Nanobody substitutions against a PH domain-containing protein

This site on a PH domain-containing protein asks a binder to cover a helix, a loop and neighboring strands at once. Hydrophobic side chains lie among histidines, acidic residues and exposed backbone, so burying the nonpolar surface risks taking water from polar groups without offering them new partners.

The target sequence is: MLREKELNIKPRIYKVEYILNVDGLVDEREIYFEAESNSEAIHKWVRYFHLDPYVSFVCCTEVPIQWN

The starting binder, a 126-residue nanobody, is: EVQLVESGGGVVQPGGSLRLSCAASGFTISNYIMYWYRQAAGIERELIASIFENGDTFYVDSVKGRFTISRDNSENTMYLQMNSLRAEDTGLYYCAKLGSYNRNSDDYDEYNKHVWGQGTLVTVSS

Predicted complex (target, then binder):
Amino acid sequence: MLREKELNIKPRIYKVEYILNVDGLVDEREIYFEAESNSEAIHKWVRYFHLDPYVSFVCCTEVPIQWN
Amino acid sequence: EVQLVESGGGVVQPGGSLRLSCAASGFTISNYIMYWYRQAAGIERELIASIFENGDTFYVDSVKGRFTISRDNSENTMYLQMNSLRAEDTGLYYCAKLGSYNRNSDDYDEYNKHVWGQGTLVTVSS
């Protein structure tokens, strides 16, 4: 949980869903980023994989923040 | 046939400018996320800029303020304007298209694959 009092701004979290596809064996993966937009999150994701031929982008969605 | 072809590379002095082009065929460039990468000798390929379908752009810190990514949808072409060039900008410059997997499709097709151009060489030397 982020310290809301210090920032007074809710964090934005994005889930990037992707797959590893090696010789037809599909393995679904996900990773999370703090980002200001879908585009920023996808940009961060591409920096890990550099368009690897075995890695395919699926989608990017904003994840609601849960308060405790 | 899906294809990307880069052009505009050459030899320039430090402080100079170049404009690279990336002509796309077989798909509409504005429907995809597009990238510029570069590769210097002895270094892994480096992402430098991206342009998204909605026009959002992102740059790595080493090129911010000096390079500008853009596209001309009527020419189906992406550009990289490079200003204030430095010796460390020397390398092979590639454009690329992000491919994506559609869960509702049984096939991985040409439009869903990542696509790379052949590269265009930029040399910055005094």
């Amino acid at each position: 949980m982020l310290r809301e009092k210090e920032l007074n701004i809710k964090p934005r979290i994005y889930k990037v869903e992707y797959i590893l596809n090696v010789d037809g064996l599909v393995d679904e993966r996900e990773i999370y980023f703090e980002a200001e937009s879908n585009s920023e999150a996808i940009h961060k994701w591409v920096r890990y994989f550099h368009l690897d031929p075995y890695v395919s982008f699926v989608c990017c969605t904003e994840v609601p923040i849960q308060w405790n | 046939e899906v294809q990307l072809v880069e052009s505009g590379g050459g030899v320039v002095q430090p402080g100079g400018s170049l404009r690279l082009s990336c002509a796309a065929s077989g798909f509409t460039i504005s429907n995809y996320i597009m990238y510029w990468y570069r590769q210097a000798a002895g270094i892994e390929r480096e992402l430098i800029a991206s342009i998204f379908e909605n026009g959002d752009t992102f740059y790595v810190d080493s090129v911010k303020g000096r390079f500008t990514i853009s596209r001309d949808n009527s020419e189906n072409t992406m550009y990289l304007q490079m200003n204030s060039l430095r010796a460390e900008d020397t390398g092979l410059y590639y454009c690329a298209k992000l491919g994506s997997y559609n869960r509702n499709s049984d096939d991985y097709d040409e439009y869903n694959k990542h696509v790379w151009g052949q590269g265009t060489l930029v040399t910055v030397s005094s």

All structures and outcomes here are computed predictions, with no binding measured. Numbering is sequential along each chain and follows no antibody scheme. At the start, the binder's CDR1 and CDR2 loops face the target helix, framework residues meet the helix and the following loop, and CDR3 reaches that loop and the strands. Each trial alters the working design, the best so far, and is compared with it.

Trial 1 makes A96S at the base of CDR3, where alanine only grazes target L51. Predicted affinity decreases, and alanine stays. The serine brushes target H50, which gains a hydrogen bond from binder Y37. However, binder Y35 and H114 lose contact with target L51, and H114 loses its bond to the target D52 backbone. The added hydroxyl probably unsettles the fit around this loop.

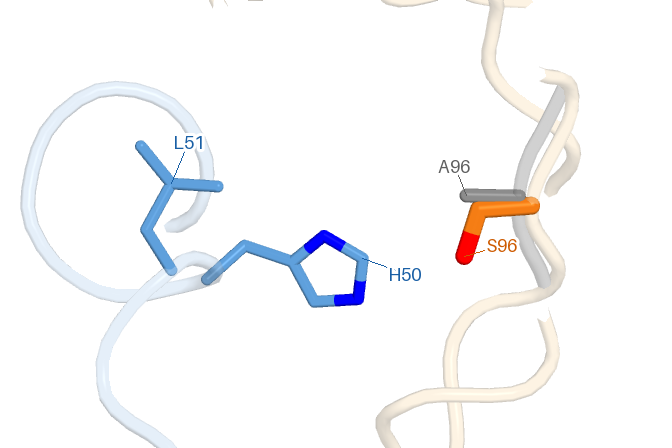
A96S near target H50 and L51, with the old side chain gray, the new one orange and target residues blue. These views use one predicted model apiece and draw its polar contacts as dashes; the text counts only contacts that most of the models share.

Trial 2 tests F52L in CDR2, where phenylalanine rests against S39, I42 and H43 of the target helix. The calculation disfavors it. Of these partners, leucine keeps only S39, and new CDR3 contacts with target V26, V46 and F57 do not compensate. The branched side chain may fit the helix less well than the ring while offering no polar interaction in return.

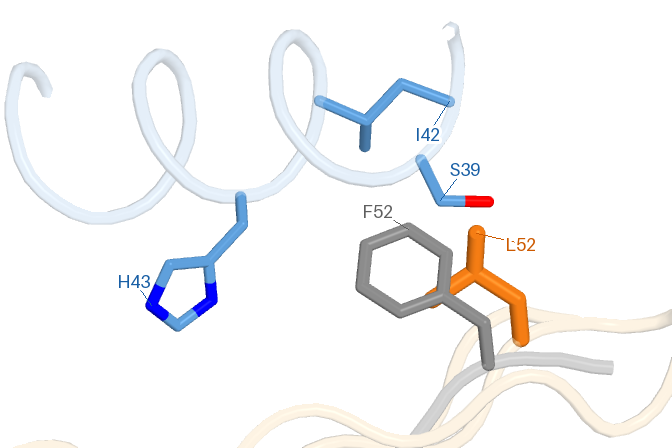
F52L beside target S39, I42 and H43.

Trial 3, F58N, replaces a CDR2 ring lying across target S39, E40 and H43. Predicted binding is far weaker. The variant cannot be placed reliably on the target, so its contacts are unknown. A small polar amide plausibly covers too little of the helix.

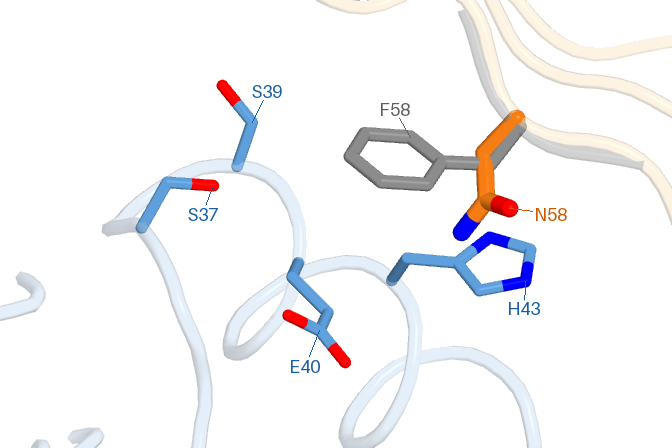
F58N laid onto the earlier design's pose, with target S37, S39, E40 and H43.

Trial 4 introduces Y101E in CDR3. The tyrosine touches target I19 and V58, and its backbone hydrogen-bonds to that of target F57. Predicted affinity decreases sharply. No dependable binding arrangement emerges, but a carboxylate would be costly to bury against these nonpolar residues, and nearby target glutamates might repel it.

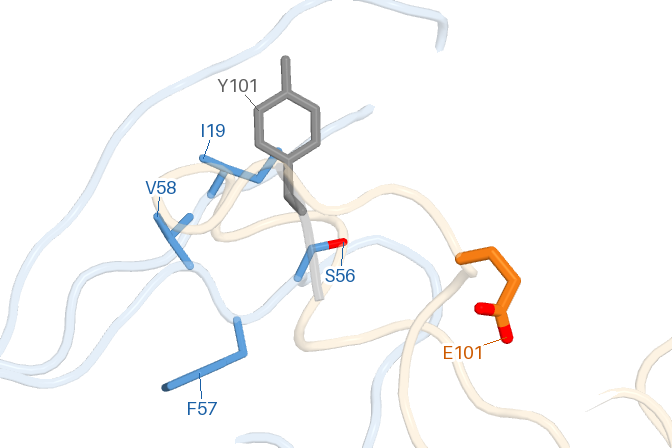
Y101E laid onto the earlier design's pose, with target I19, S56, F57 and V58.

Trial 5 makes Y108T at a CDR3 position in only marginal contact with target S56. Predicted affinity is about the same, and tyrosine is retained. Threonine finds no lasting partner on the target, which suggests that the ring contributes little in this version of the loop.

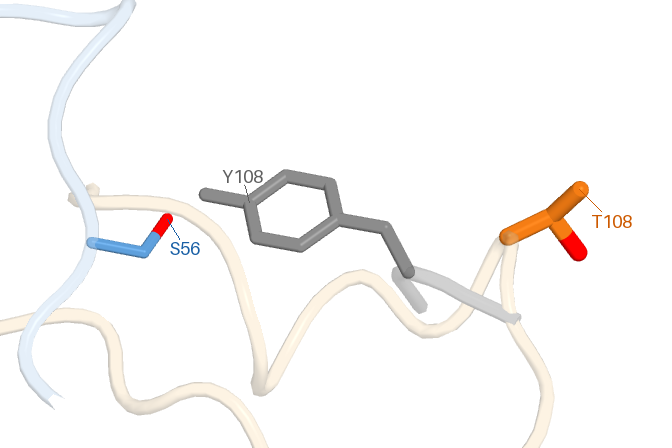
Y108T near target S56.

Trial 6 tests S100V, where the CDR3 serine sits against target F57. Predicted affinity increases, and V100 enters the working design. Valine touches the same residue, with no contacts changed elsewhere. Its nonpolar surface probably suits the aromatic ring better, and its branching may favor the extended backbone that pairs with the target strand.

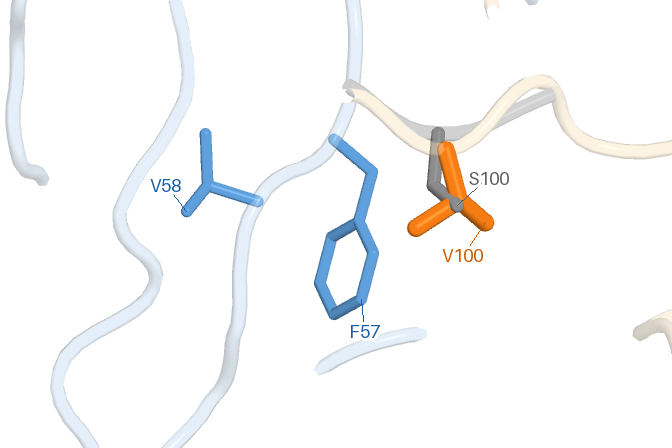
S100V beside target F57 and V58.

Trial 7, R103W, replaces the CDR3 arginine that forms a salt bridge with target E17. The modelled interaction gets weaker. Tryptophan lies against target E28 instead, and binder L47 loses contact with target H43. A neutral ring apparently cannot make up for a positive charge beside these acidic residues.

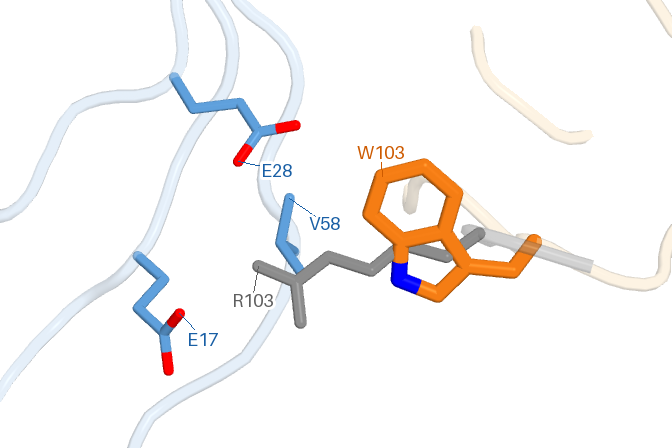
R103W with target E17, E28 and V58.

Trial 8 makes S50L in CDR2, where serine hydrogen-bonds to target H43. Predicted affinity is much lower. Leucine still touches that histidine, and binder R45 reaches target L51, but binder Y35, D56 and H114 lose their packing against target V46, S39 and L51, respectively. Such scattered losses suggest that the extra bulk shifts the binder on the helix.

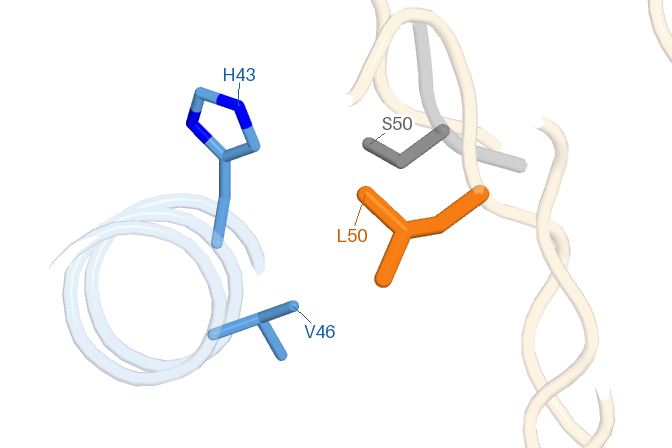
S50L beside target H43 and V46.

Trial 9 introduces N112S in CDR3, where asparagine just skims target S56. Predicted binding is stronger, so S112 joins V100 in the working design. The new residue hydrogen-bonds through its backbone to target S56, and binder L98, Y101 and Y108 gain contacts with target W45, V26 and I19, respectively. Meanwhile, binder Y37 loses its contact with target H50, and binder L47 and S50 lose theirs with target H43. The smaller side chain may let CDR3 settle closer to the strands, outweighing those losses.

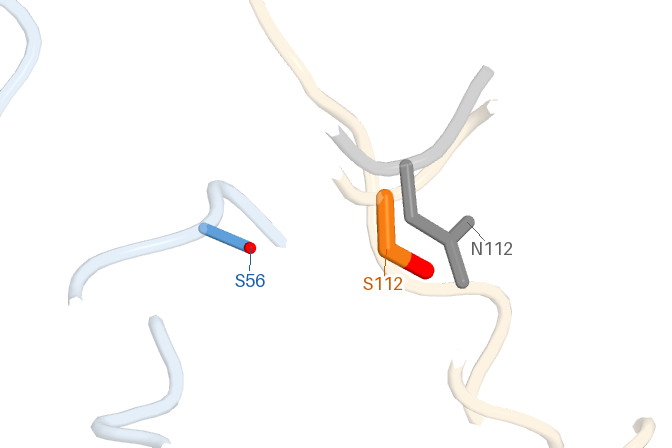
N112S beside target S56.

Trial 10 tests F58H on the CDR2 ring that covers target S39, E40 and H43. Predicted affinity is lower. Histidine keeps those contacts and adds hydrogen bonds to target S39 and the E40 backbone. Target H43 regains binder L47 and S50 but loses binder F52, while binder L98 leaves target W45. The new bonds may not repay the cost of burying a more polar ring, in keeping with the larger loss for asparagine.

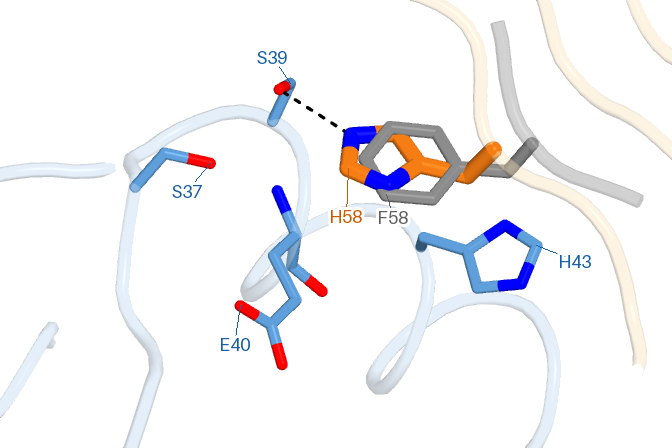
F58H with target S37, S39, E40 and H43.

Trial 11 makes R103Y, where arginine pairs with target E17 and touches target V58. The substitution is disfavored by the calculation. Tyrosine contacts target V58 and E28 but cannot form the salt bridge. As with tryptophan, the missing charge is the likely cause.

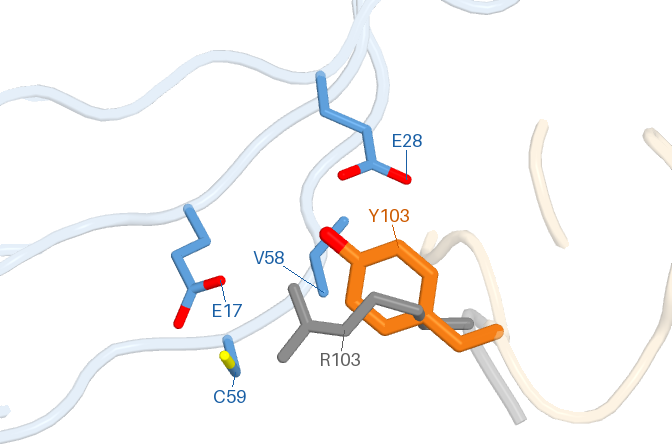
R103Y with target E17, E28, V58 and C59.

Trial 12, H114A, trims a CDR3 histidine that leans on target L51 and hydrogen-bonds to the backbone of target D52 and V55. Predicted binding is weaker. Alanine preserves the leucine contact but loses the bonds. With no other contacts changed, those polar links appear to be worth keeping.

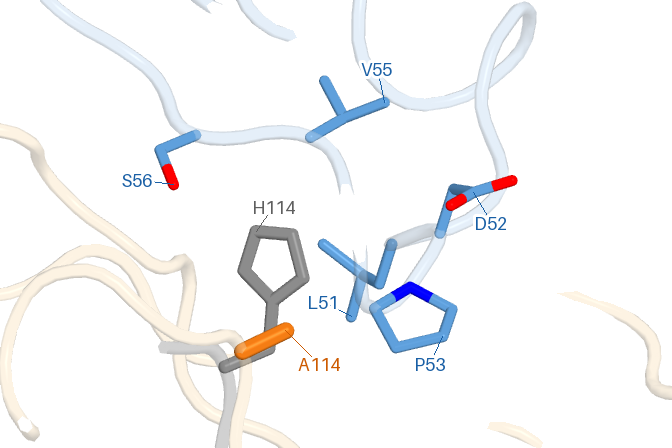
H114A with target L51, D52, P53, V55 and S56.

Trial 13 tests H114R on the same histidine, with its links to target L51, D52 and V55. The modelled interaction gets much weaker. Arginine turns to target H50, touching it and bonding to its backbone. Binder Y37 and S50 regain target H50 and H43, respectively, but binder Y35, Y37 and W116 all lose target L51. The longer side chain seems to disrupt an aromatic cluster that alanine leaves intact.

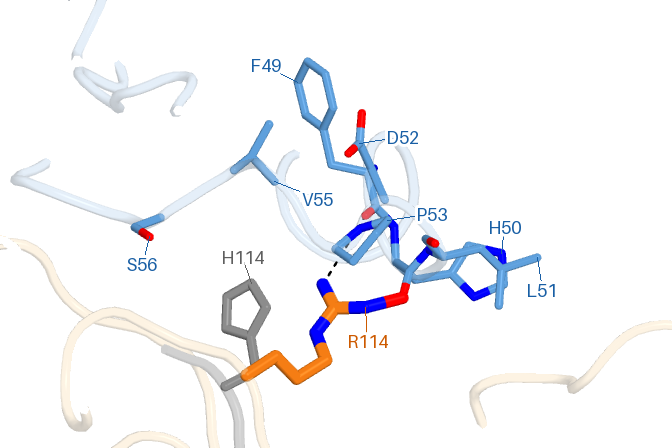
H114R with target residues including H50, L51, D52 and V55.

Trial 14 makes F52S, removing the CDR2 ring that meets target S39, I42 and H43. Predicted affinity is essentially unchanged, and the working design keeps phenylalanine. The serine hydrogen-bonds to target S39, binder S50 recovers its bond to target H43, and binder L98 loses target W45. These polar contacts may offset the lost packing in a way leucine cannot, although leucine is tested in an earlier design.

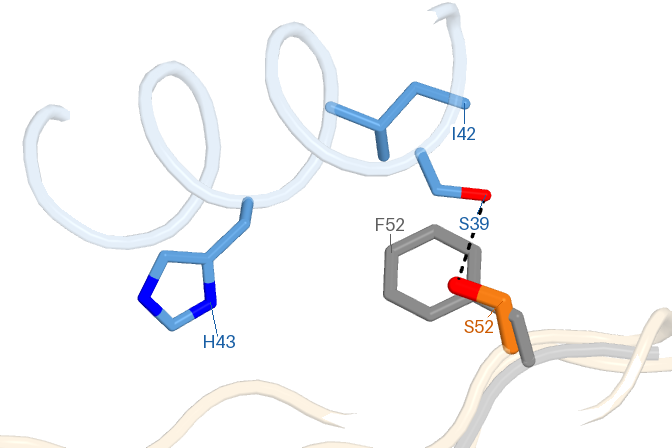
F52S beside target S39, I42 and H43.

Trial 15 introduces Y108A, where the tyrosine now lies against target I19 and N21. Predicted affinity decreases. Alanine makes no consistent target contact, and binder L98 separates from target W45. The contrast with the neutral Y108T suggests that the ring becomes useful once N112S is present, though the replacements also differ.

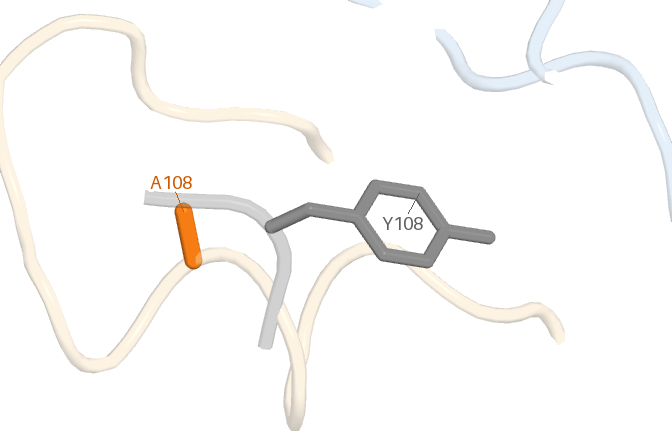
Y108A with the old binder laid onto the new pose and no target residue close enough to draw.

Trial 16 tests S112T, at the serine whose backbone bonds to target S56. The calculation shows no clear preference, so serine stays. Threonine preserves the bond, and binder Y108 adds one to target N21. There seems to be room for an extra methyl group, without evident benefit.

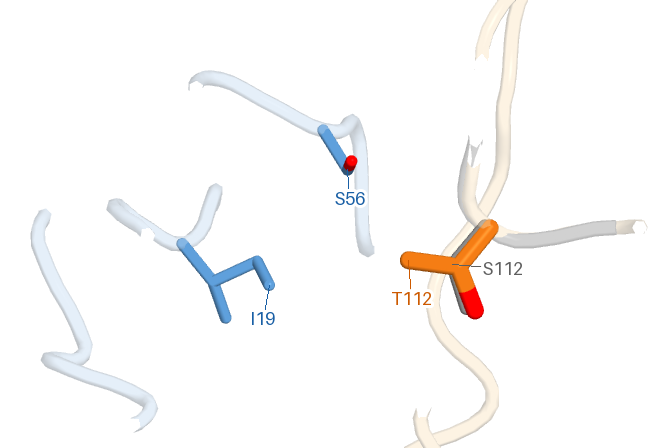
S112T near target I19 and S56.

Trial 17 makes G99R in CDR3, where the glycine backbone pairs with that of target F57. Predicted affinity is far lower. Arginine keeps the pairing, touches target S56 and bonds to the target P53 backbone. Contacts with target H50 and H43 return, but binder Y35, L98 and V100 lose target L51, W45 and F57, respectively. Making room for a long side chain probably pulls its neighbors off their hydrophobic partners.

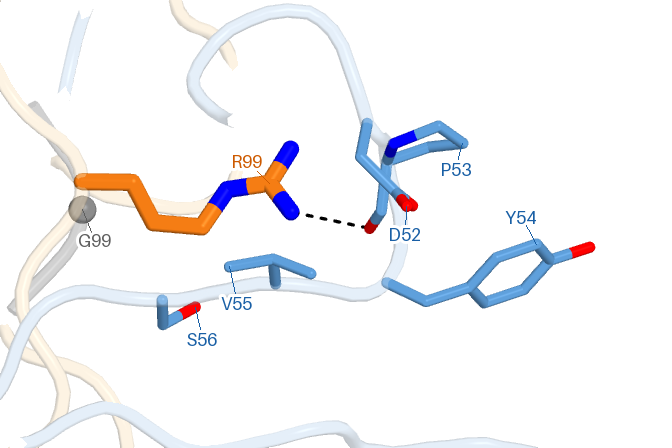
G99R with target D52, P53, Y54, V55 and S56.

Trial 18, V100S, restores the original serine where valine rests on target F57. The calculation strongly disfavors it. Serine still touches the ring and binder S50 regains its bond to target H43, but binder L98 and Y101 lose target W45 and V26. Both lost contacts first appear with N112S, so valine may help hold that arrangement of CDR3.

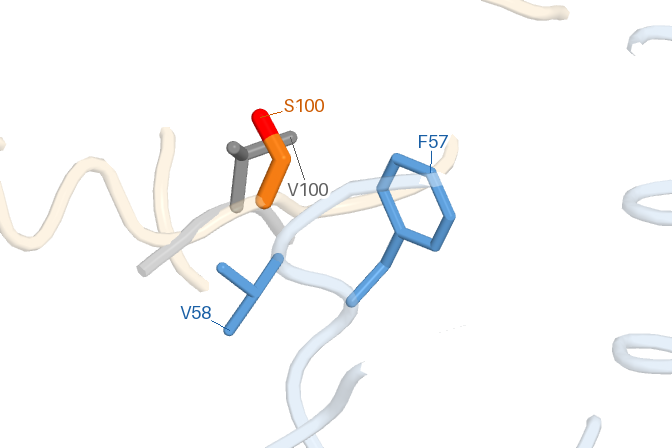
V100S beside target F57 and V58.

Trial 19 tests Y101I, where tyrosine spans target I19, V26 and V58 and pairs with the backbone of target F57. Predicted binding is much weaker. Isoleucine keeps the backbone bond, but its side chain meets only target S56. Binder S50 regains target H43, while binder L98, G99 and Y108 lose their links to target W45, F57 and I19. Together with Y101E, this suggests that the position needs the ring's reach and shape, and that hydrophobicity alone is insufficient.

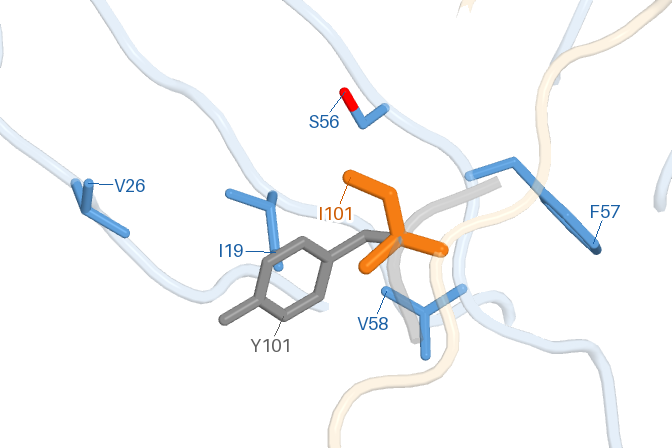
Y101I with target I19, V26, S56, F57 and V58.

The best design overall carries S100V and N112S. Its predicted affinity is far higher than that of the starting nanobody, and its interface is modelled with confidence.

Its sequence is: EVQLVESGGGVVQPGGSLRLSCAASGFTISNYIMYWYRQAAGIERELIASIFENGDTFYVDSVKGRFTISRDNSENTMYLQMNSLRAEDTGLYYCAKLGVYNRNSDDYDEYSKHVWGQGTLVTVSS

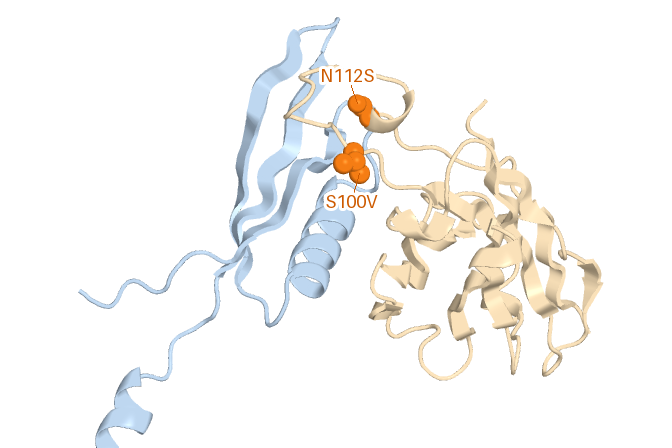
The final complex, with the target pale blue, the binder pale orange and the side chains changed by S100V and N112S as orange spheres.

The predictions favor a CDR3 that pairs with the backbone of target F57 through binder G99 and Y101 and covers the nearby hydrophobic surface. In the binder, that means glycine at 99, nonpolar valine at 100, tyrosine at 101, and serine or threonine at 112, alongside which Y108 appears useful. Polar residues are favored where they have specific partners: binder R103 with target E17, and binder H114 with the backbone of target D52 and V55. Binder Y35, Y37 and W116 surround target L51 and, though never substituted themselves, appear worth preserving.

Against the helix, the predictions favor phenylalanine at binder position 58 and a small residue at 50, while 52 accommodates phenylalanine or serine, with leucine disfavored. They argue against bulk at binder positions 50 and 99, more polar side chains at 58, 96 and 100, loss of the ring at 101, aromatics at 103, and alanine or arginine at 114. An added hydrogen bond is no assurance of stronger predicted binding here, especially when hydrophobic packing is lost with it.